# Side-chain preferences of a minibinder against a Microbacterium PKD domain-containing protein

The target is a PKD domain-containing protein from Microbacterium, possibly represented here by a single domain. The binding site combines loops, short stretches of strand and a little helix.

Target sequence: MDVSGSASTRGHDKSKNRPSRDGGGGRDSSATIGYAPPPPSPFENCLVDWDSYRGCWQNSVPGEDADPEDGAESPGLPPITITDLASFSPAKGTILGEPDNLGVAGLPTNFVTEAAQHVRSGELFGFPIEVRFTPVSYTFHYGDGASETTSSPGTSWESLAQAQFTPTDTSHTYSERGTYDANVTIAYTAEIDLGVGWFPIDGQLDIPGPTQQIRIFEAHTALVARTCIEQPSAPGC

The starting minibinder, of 68 residues: MLLERKTISEDEMIAEGLVTFFSPSGEKYTKIKYDEDGKPYLLIATRLKDKPGKWELEKWELKGENDN

This is the structural model for those sequences.
């Protein structure tokens, strides 16, 4: 599920950054005072393979007009690491425990989340950049101390053509009734685009999702073979 | 606690929301529902091998965290 709306911002001189880079940001007004078109990407002439692209990034001068003859060279930009990309806010997974975040002790609860590749725009070290996040693994935290890491975001019982309360690759069975706070952490790989194509950044970024309360009930089988219909005077009838 | 046990048809299972369609290997279907007072109960439908198209429905009382 795609969500657009990365926030915009910008700050300074706009050159801009933001989603606005999709269209070039400040072209509303061509005149004059206080307006200038956004500069070309300083990376337009970088080679297309990653080692050259990384070298181009690290040797780029921040800002538009570093005059090489004046020795006004910046020391280059820092290397881009996966942790630098956390500020681009990859999507958080919302966990759902089927059915309806309810369960029964001793029976499987089927956990699913939605996850999709998506793009975020923003700035890194003052330069506009786009980041494409791809989910690659899911760590389900069930709230009872157990967790499991899977390569699947889970599949509903209905999509599996499978009865409720049966095991799935992402199900969990609670041993006791209670209320549990579950969440899923999505691990993302990332690629960046500085205006010349997508290049992978090594590593993975773990993004924990919000908690979801899972309420687990207990079905007492010790109340033997009699029902309230068979024995209306039984306790609890 | 078991509140009710009866034989039901496959049309009744669909009407109760226990299943959208039947798997040939499906032996048991379950659903948590709430009664008019908001109390949870568990439905369990188990295939009856000797009666094609019929299932045994059990209705169980559920206890939550604060129940004794």
């Amino acid at each position: 599920m795609d969500v657009s709306g990365s926030a915009s911002t910008r700050g300074h001189d706009k050159s801009k950054n933001r989603p606005s880079r999709d269209g070039g940001g400040g072209r509303d007004s061509s005149a004059t005072i206080g307006y200038a078109p956004p500069p070309p990407s300083p990376f337009e002439n970088c080679l297309v393979d990653w080692d050259s692209y990384r070298g181009c990034w690290q040797n780029s001068v921040p800002g538009e007009d570093a005059d090489p003859e004046d020795g006004a060279e910046s020391p280059g930009l820092p290397p881009i690491t996966i942790t630098d990309l956390a500020s681009f806010s990859p999507a958080k997974g919302t966990i759902l425990g089927e059915p309806d975040n309810l369960g029964v002790a001793g029976l499987p609860t089927n956990f699913v989340t939605e996850a999709a590749q998506h793009v975020r725009s923003g700035e890194l070290f003052g330069f506009p950049i786009e980041v494409r996040f791809t989910p690659v693994s899911y760590t389900f935290h069930y709230g009872d101390g157990a967790s499991e890491t899977t390569s699947s975001p889970g599949t509903s019982w209905e999509s599996l053509a499978q009865a409720q309360f049966t095991p799935t690759d992402t199900s969990h069975t609670y041993s006791e009734r209670g209320t549990y706070d579950a969440n899923v952490t999505i691990a993302y790989t990332a690629e960046i685009d500085l205006g010349v194509g997508w290049f992978p950044i090594d590593g993975q970024l773990d993004i924990p999702g919000p908690t979801q309360q899972i309420r687990i009930f207990e079905a007492h089988t010790a109340l033997v073979a009699r029902t309230c219909i068979e024995q209306p005077s039984a306790p609890g009838c | 606690m078991l509140l009710e046990r009866k034989t039901i048809s496959e049309d009744e299972m669909i009407a109760e929301g226990l299943v959208t369609f039947f798997s040939p290997s499906g032996e048991k279907y379950t659903k948590i529902k709430y009664d008019e007072d908001g109390k949870p109960y568990l439905l369990i439908a188990t295939r009856l091998k000797d009666k094609p198209g019929k299932w045994e429905l059990e209705k169980w009382e559920l206890k939550g965290e604060n129940d004794n």

All structures and effects on binding are computed, not measured, and may be mistaken. Each trial mutates the running best, initially the starting design.

## The Phe217 and Phe165 surfaces

Trial 1 puts valine in place of both Leu2 and Leu62, and the design ends up a weaker predicted binder. Leu2 has no lasting target contact, whereas Leu62, in a loop, rests against the target's Phe217 and Ala219. The variant cannot be placed reliably, perhaps because valine is too short for that hydrophobic surface. Neither mutation is kept.

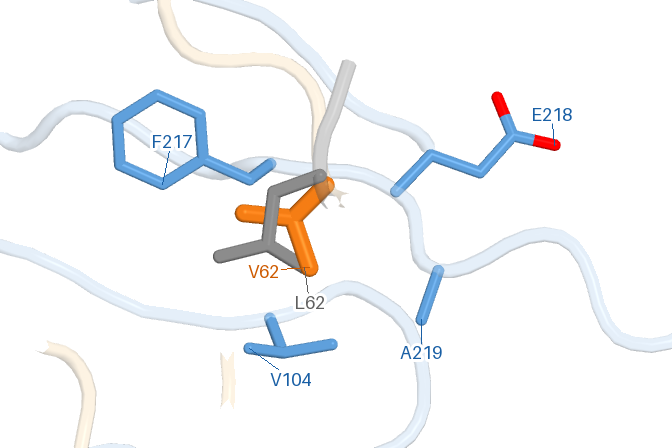
Valine (orange) in place of Leu62 (gray), overlaid on the earlier pose, with target Val104, Phe217, Glu218 and Ala219 (blue). Dashes in these pictures mark polar contacts in a single prediction; the text counts only contacts that most of the models share.

Should the binder carry tryptophan in place of Phe21 and tyrosine in place of Lys31, as in trial 2, its predicted affinity rises sharply. Phe21, in a loop, touches the target's Ala161, while the larger indole also reaches Gln162. On the binder's second strand, Lys31 only grazes target Gln164 and Phe165, whereas tyrosine lies against Gln164. Either ring may help by burying more surface, and both enter the running best.

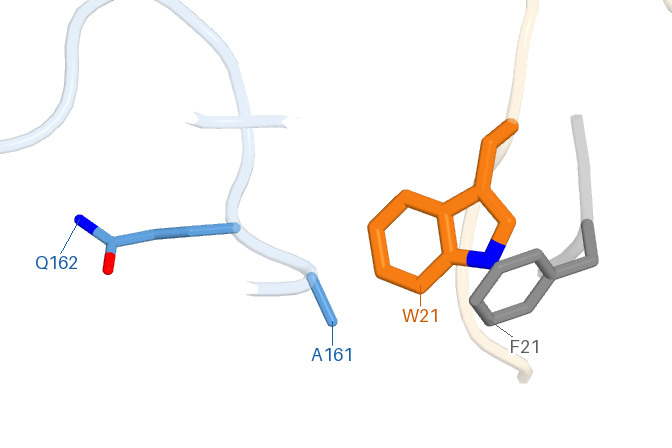
Tryptophan in place of Phe21 beside target Ala161 and Gln162, with the earlier binder overlaid on the variant's pose.

In trial 3, with phenylalanine in place of Trp21 and serine in place of Thr30, predicted binding worsens greatly. Phenylalanine gives up the contacts with target Ala161 and Gln162, while serine, like threonine, meets target Phe165. This points to the value of the indole, although losing threonine's methyl group may also matter. Trp21 and Thr30 stay.

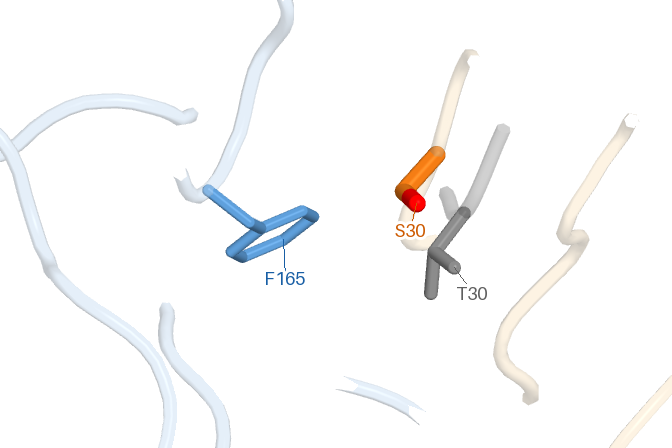
Serine in place of Thr30, with target Phe165.

## The binder's C-terminal loop and the strands before it

The trial 4 variant, with aspartate in place of Lys63 and glutamate in place of Asn68, is expected to bind far worse. Lys63 forms a backbone-to-backbone hydrogen bond with target Glu218, and Asn68 brushes target Arg177. The variant has no dependable pose and is dropped. Repulsion between the added negative charge and Glu218 is one possible cause.

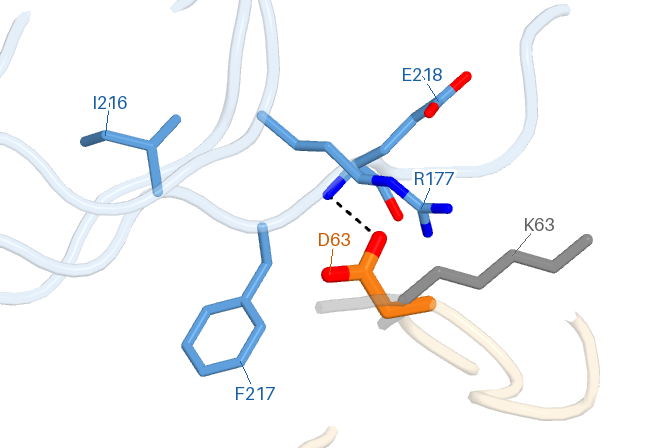
Aspartate in place of Lys63, with target Arg177, Ile216, Phe217 and Glu218.

Trial 5 brings methionine in place of Ile44 and phenylalanine in place of Leu62, leaving a much weaker predicted binder. Ile44, on the third strand, contacts target Leu223, and Leu62 meets target Phe217 and Ala219. Both replacements are hydrophobic, yet no convincing complex emerges, suggesting that shape matters too. The running best stands.

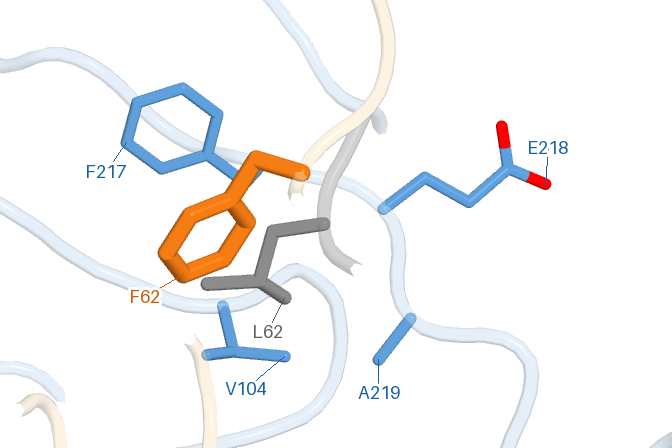
Phenylalanine in place of Leu62, with target Val104, Phe217, Glu218 and Ala219.

When the binder carries phenylalanine in place of Tyr31 and serine in place of Gly64, in trial 6, its computed affinity falls steeply. Tyr31 lies against target Gln164, and the Gly64 backbone hydrogen-bonds to target Arg177. The variant's placement is uncertain, so either the missing hydroxyl or a less flexible loop could be responsible. Both mutations are discarded.

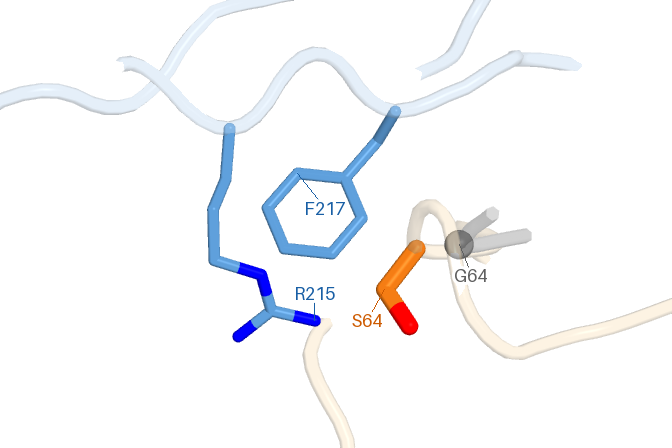
Serine in place of Gly64, overlaid on the earlier pose, with target Arg215 and Phe217.

In trial 7, modelled binding with lysine in place of Glu61 and leucine in place of Lys63 worsens. Position 61 still skims target Glu218 and Ala219, and leucine preserves the backbone bond to Glu218. The contacts do not explain the loss, and neither mutation is retained.

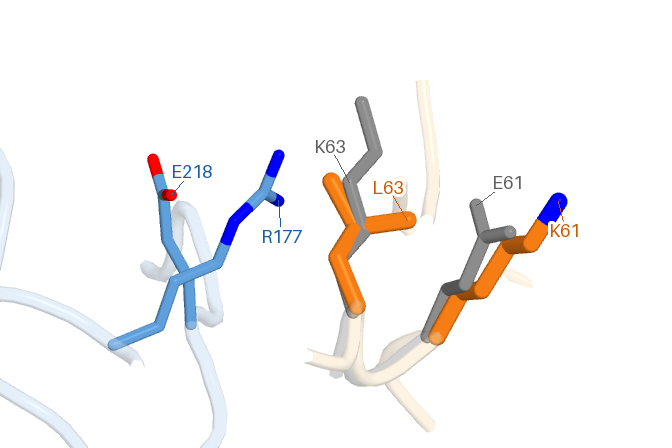
Leucine in place of Lys63 and lysine in place of Glu61, with target Arg177 and Glu218.

The trial 8 variant, with leucine in place of Tyr29 and methionine in place of Glu65, is predicted to bind worse. Tyr29, on the second strand, rests on target Ala163, which leucine scarcely reaches. Methionine keeps glutamate's contact with target Gly178 but loses its hydrogen bond to Thr179. Either loss could account for the result, and the variant is set aside.

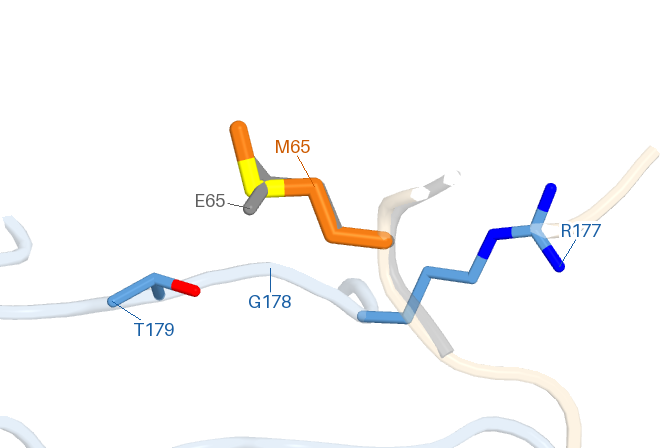
Methionine in place of Glu65, with target Arg177, Gly178 and Thr179.

Trial 9 introduces histidine in place of Pro40 and tryptophan in place of Glu58, and the binder ends up far weaker in the prediction. Pro40, on the third strand, sits against target Phe217, while Glu58, on the fourth, has no regular partner. No trustworthy pose results, possibly because histidine disrupts a compact nonpolar contact, though tryptophan's bulk may contribute. Neither is kept.

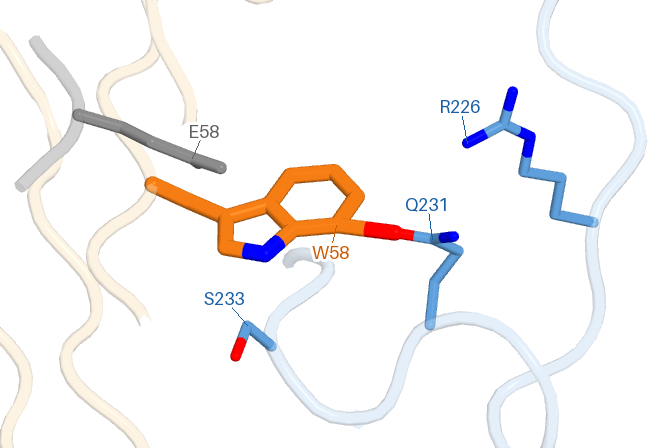
Tryptophan in place of Glu58, with target Arg226, Gln231 and Ser233.

Should the binder carry isoleucine in place of Leu62 and threonine in place of Glu65, as in trial 10, its expected affinity drops sharply. The original residues engage target Phe217 and Ala219, and Gly178 and Thr179, respectively, whereas the variant's contacts cannot be assigned. Both new side chains branch close to the backbone, which may suit this loop poorly. The running best is unchanged.

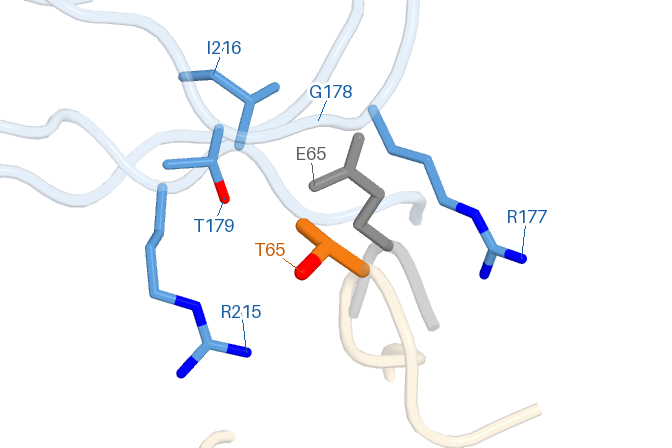
Threonine in place of Glu65, with target Arg177, Gly178, Thr179, Arg215 and Ile216.

## The hydrophobic centre and its margins

In trial 11, predicted binding with glutamine in place of Thr30 and arginine in place of Leu62 worsens greatly. Thr30 adjoins target Phe165, and Leu62 covers target Phe217 and Ala219. Long polar or charged side chains are plausibly costly to bury against these rings. The variant finds no clear pose and is rejected.

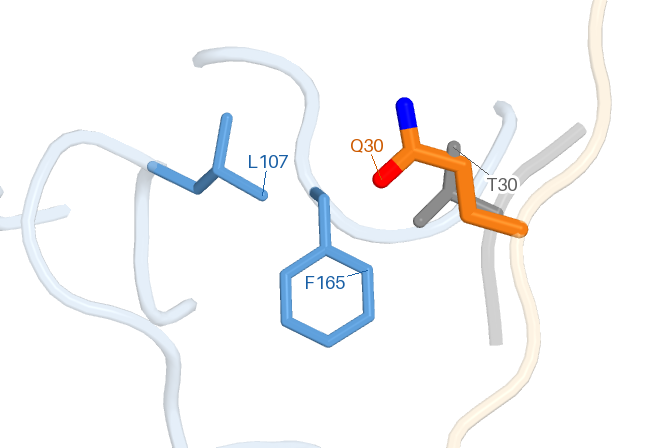
Glutamine in place of Thr30, overlaid on the earlier pose, with target Leu107 and Phe165.

The trial 12 variant, with glutamate in place of Lys28 and leucine in place of Glu56, is predicted to bind better and becomes the running best. Lys28, on the second strand, only brushes target Ala163. Neither its replacement nor either residue at position 56, on the fourth strand, contacts the target consistently. The pose shifts, however: binder Trp21 gains packing against target Trp157 and Glu158 and a hydrogen bond to the Gln162 backbone, while binder Tyr31 leaves target Gln164. The benefit appears indirect and cannot be assigned to either mutation.

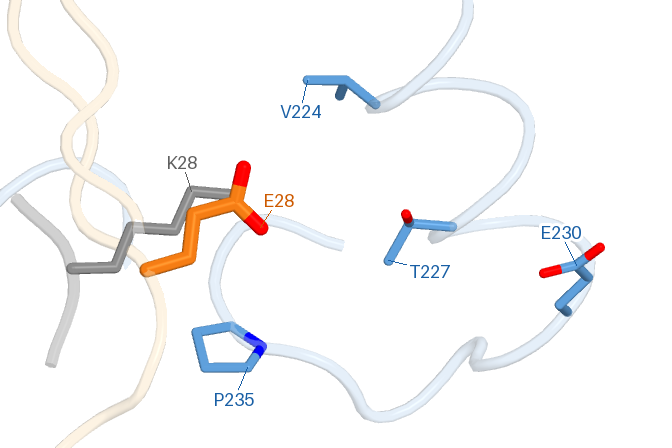
Glutamate in place of Lys28, with target Val224, Thr227, Glu230 and Pro235.

Trial 13 puts methionine in place of Ile32 and phenylalanine in place of Leu62, giving a much weaker predicted binder. Ile32, on the second strand, nestles among target Pro99, Leu102, Gly103, Val104 and Phe165, and Leu62 touches target Phe217. The variant cannot be positioned with confidence and is dropped. Flexible methionine may fit less snugly, but Phe62, also present in trial 5, could suffice to explain the loss.

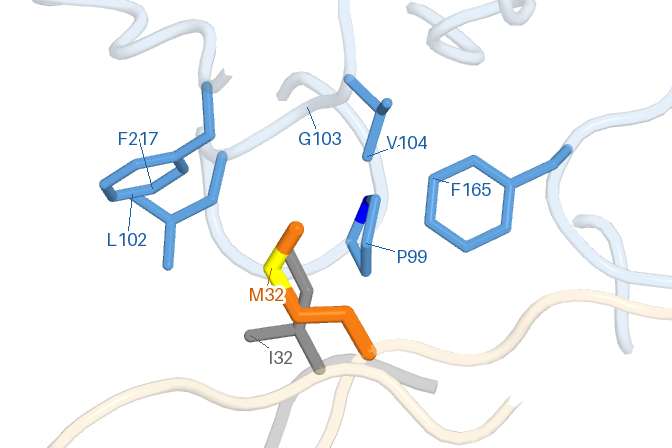
Methionine in place of Ile32, with target Pro99, Leu102, Gly103, Val104, Phe165 and Phe217.

When the binder carries leucine in place of Trp60 and aspartate in place of Gly64, in trial 14, its modelled affinity falls. Trp60, on the fourth strand, lies across target His220 and Thr221, whereas leucine merely grazes Thr221 and Ala222. Aspartate keeps the backbone bond to target Arg177, adding a salt bridge with Arg215 and contact with Phe217. Elsewhere, binder Trp21 and Tyr31 again rest against target Gln162 and Gln164, and Trp21 forfeits its gains from trial 12. The lost tryptophan contacts seem to outweigh the additions, and neither mutation is kept.

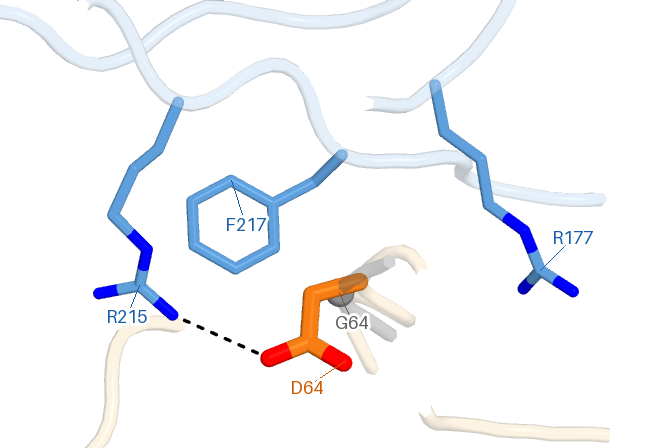
Aspartate in place of Gly64, with target Arg177, Arg215 and Phe217.

In trial 15, computed binding with tyrosine in place of Ile32 and methionine in place of Leu62 worsens greatly. The original pair covers the target's Leu102 patch and Phe217, but no reliable arrangement is found for the variant. Tyrosine may be too bulky, or methionine a poor match for leucine's shape. Both are discarded.

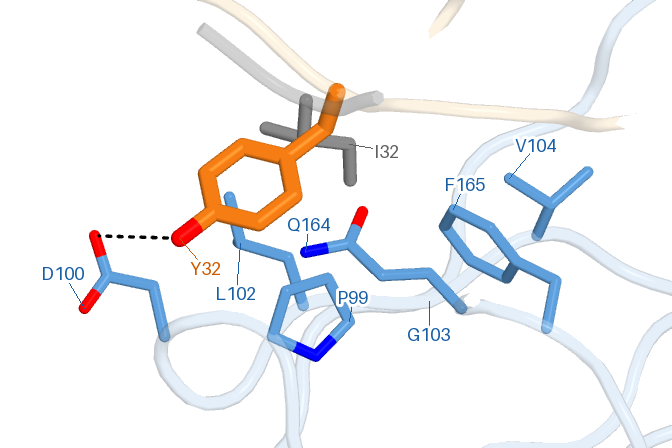
Tyrosine in place of Ile32, with target Pro99, Asp100, Leu102, Gly103, Val104, Gln164 and Phe165.

## The whole interface

The overall best is the trial 12 design, carrying Trp21, Glu28, Tyr31 and Leu56. Its interface is modelled with confidence, and it is predicted to bind far better than the start.

Final sequence: MLLERKTISEDEMIAEGLVTWFSPSGEEYTYIKYDEDGKPYLLIATRLKDKPGKWLLEKWELKGENDN

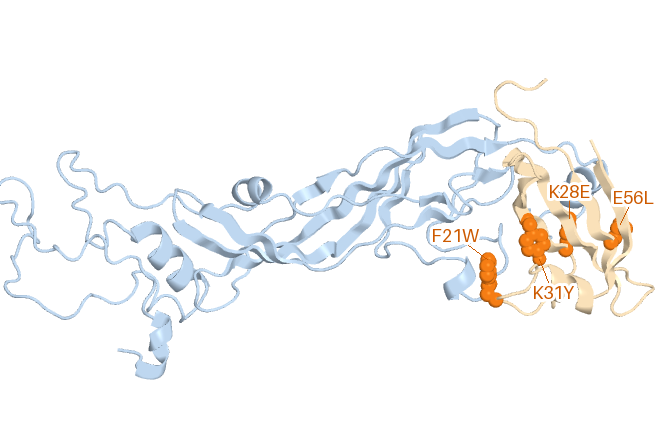
The final complex, with the target pale blue, the binder pale orange and side chains that differ from the start as orange spheres.

Because the mutations come in pairs, preferences at single positions remain inferences. The predictions favor a closely fitted, largely nonpolar centre: binder Ile32 against the target's Leu102 patch, Thr30 on target Phe165, and Pro40 and Leu62 on target Phe217. Around it they favor large aromatics, with binder Trp21 reaching the target's helical Trp157 and Glu158, Tyr29 on target Ala163, and Trp60 over target His220 and Thr221. The binder's C-terminal loop supplies backbone hydrogen bonds to target Glu218 and Arg177, and a glutamate at position 65 to pair with target Thr179.

The predictions disfavor shrinking those aromatics, replacing binder Lys63, or putting bulkier or charged side chains in the centre. Most consistently, they favor keeping binder Leu62, since every variant that replaces it, however conservatively, loses a well-defined pose.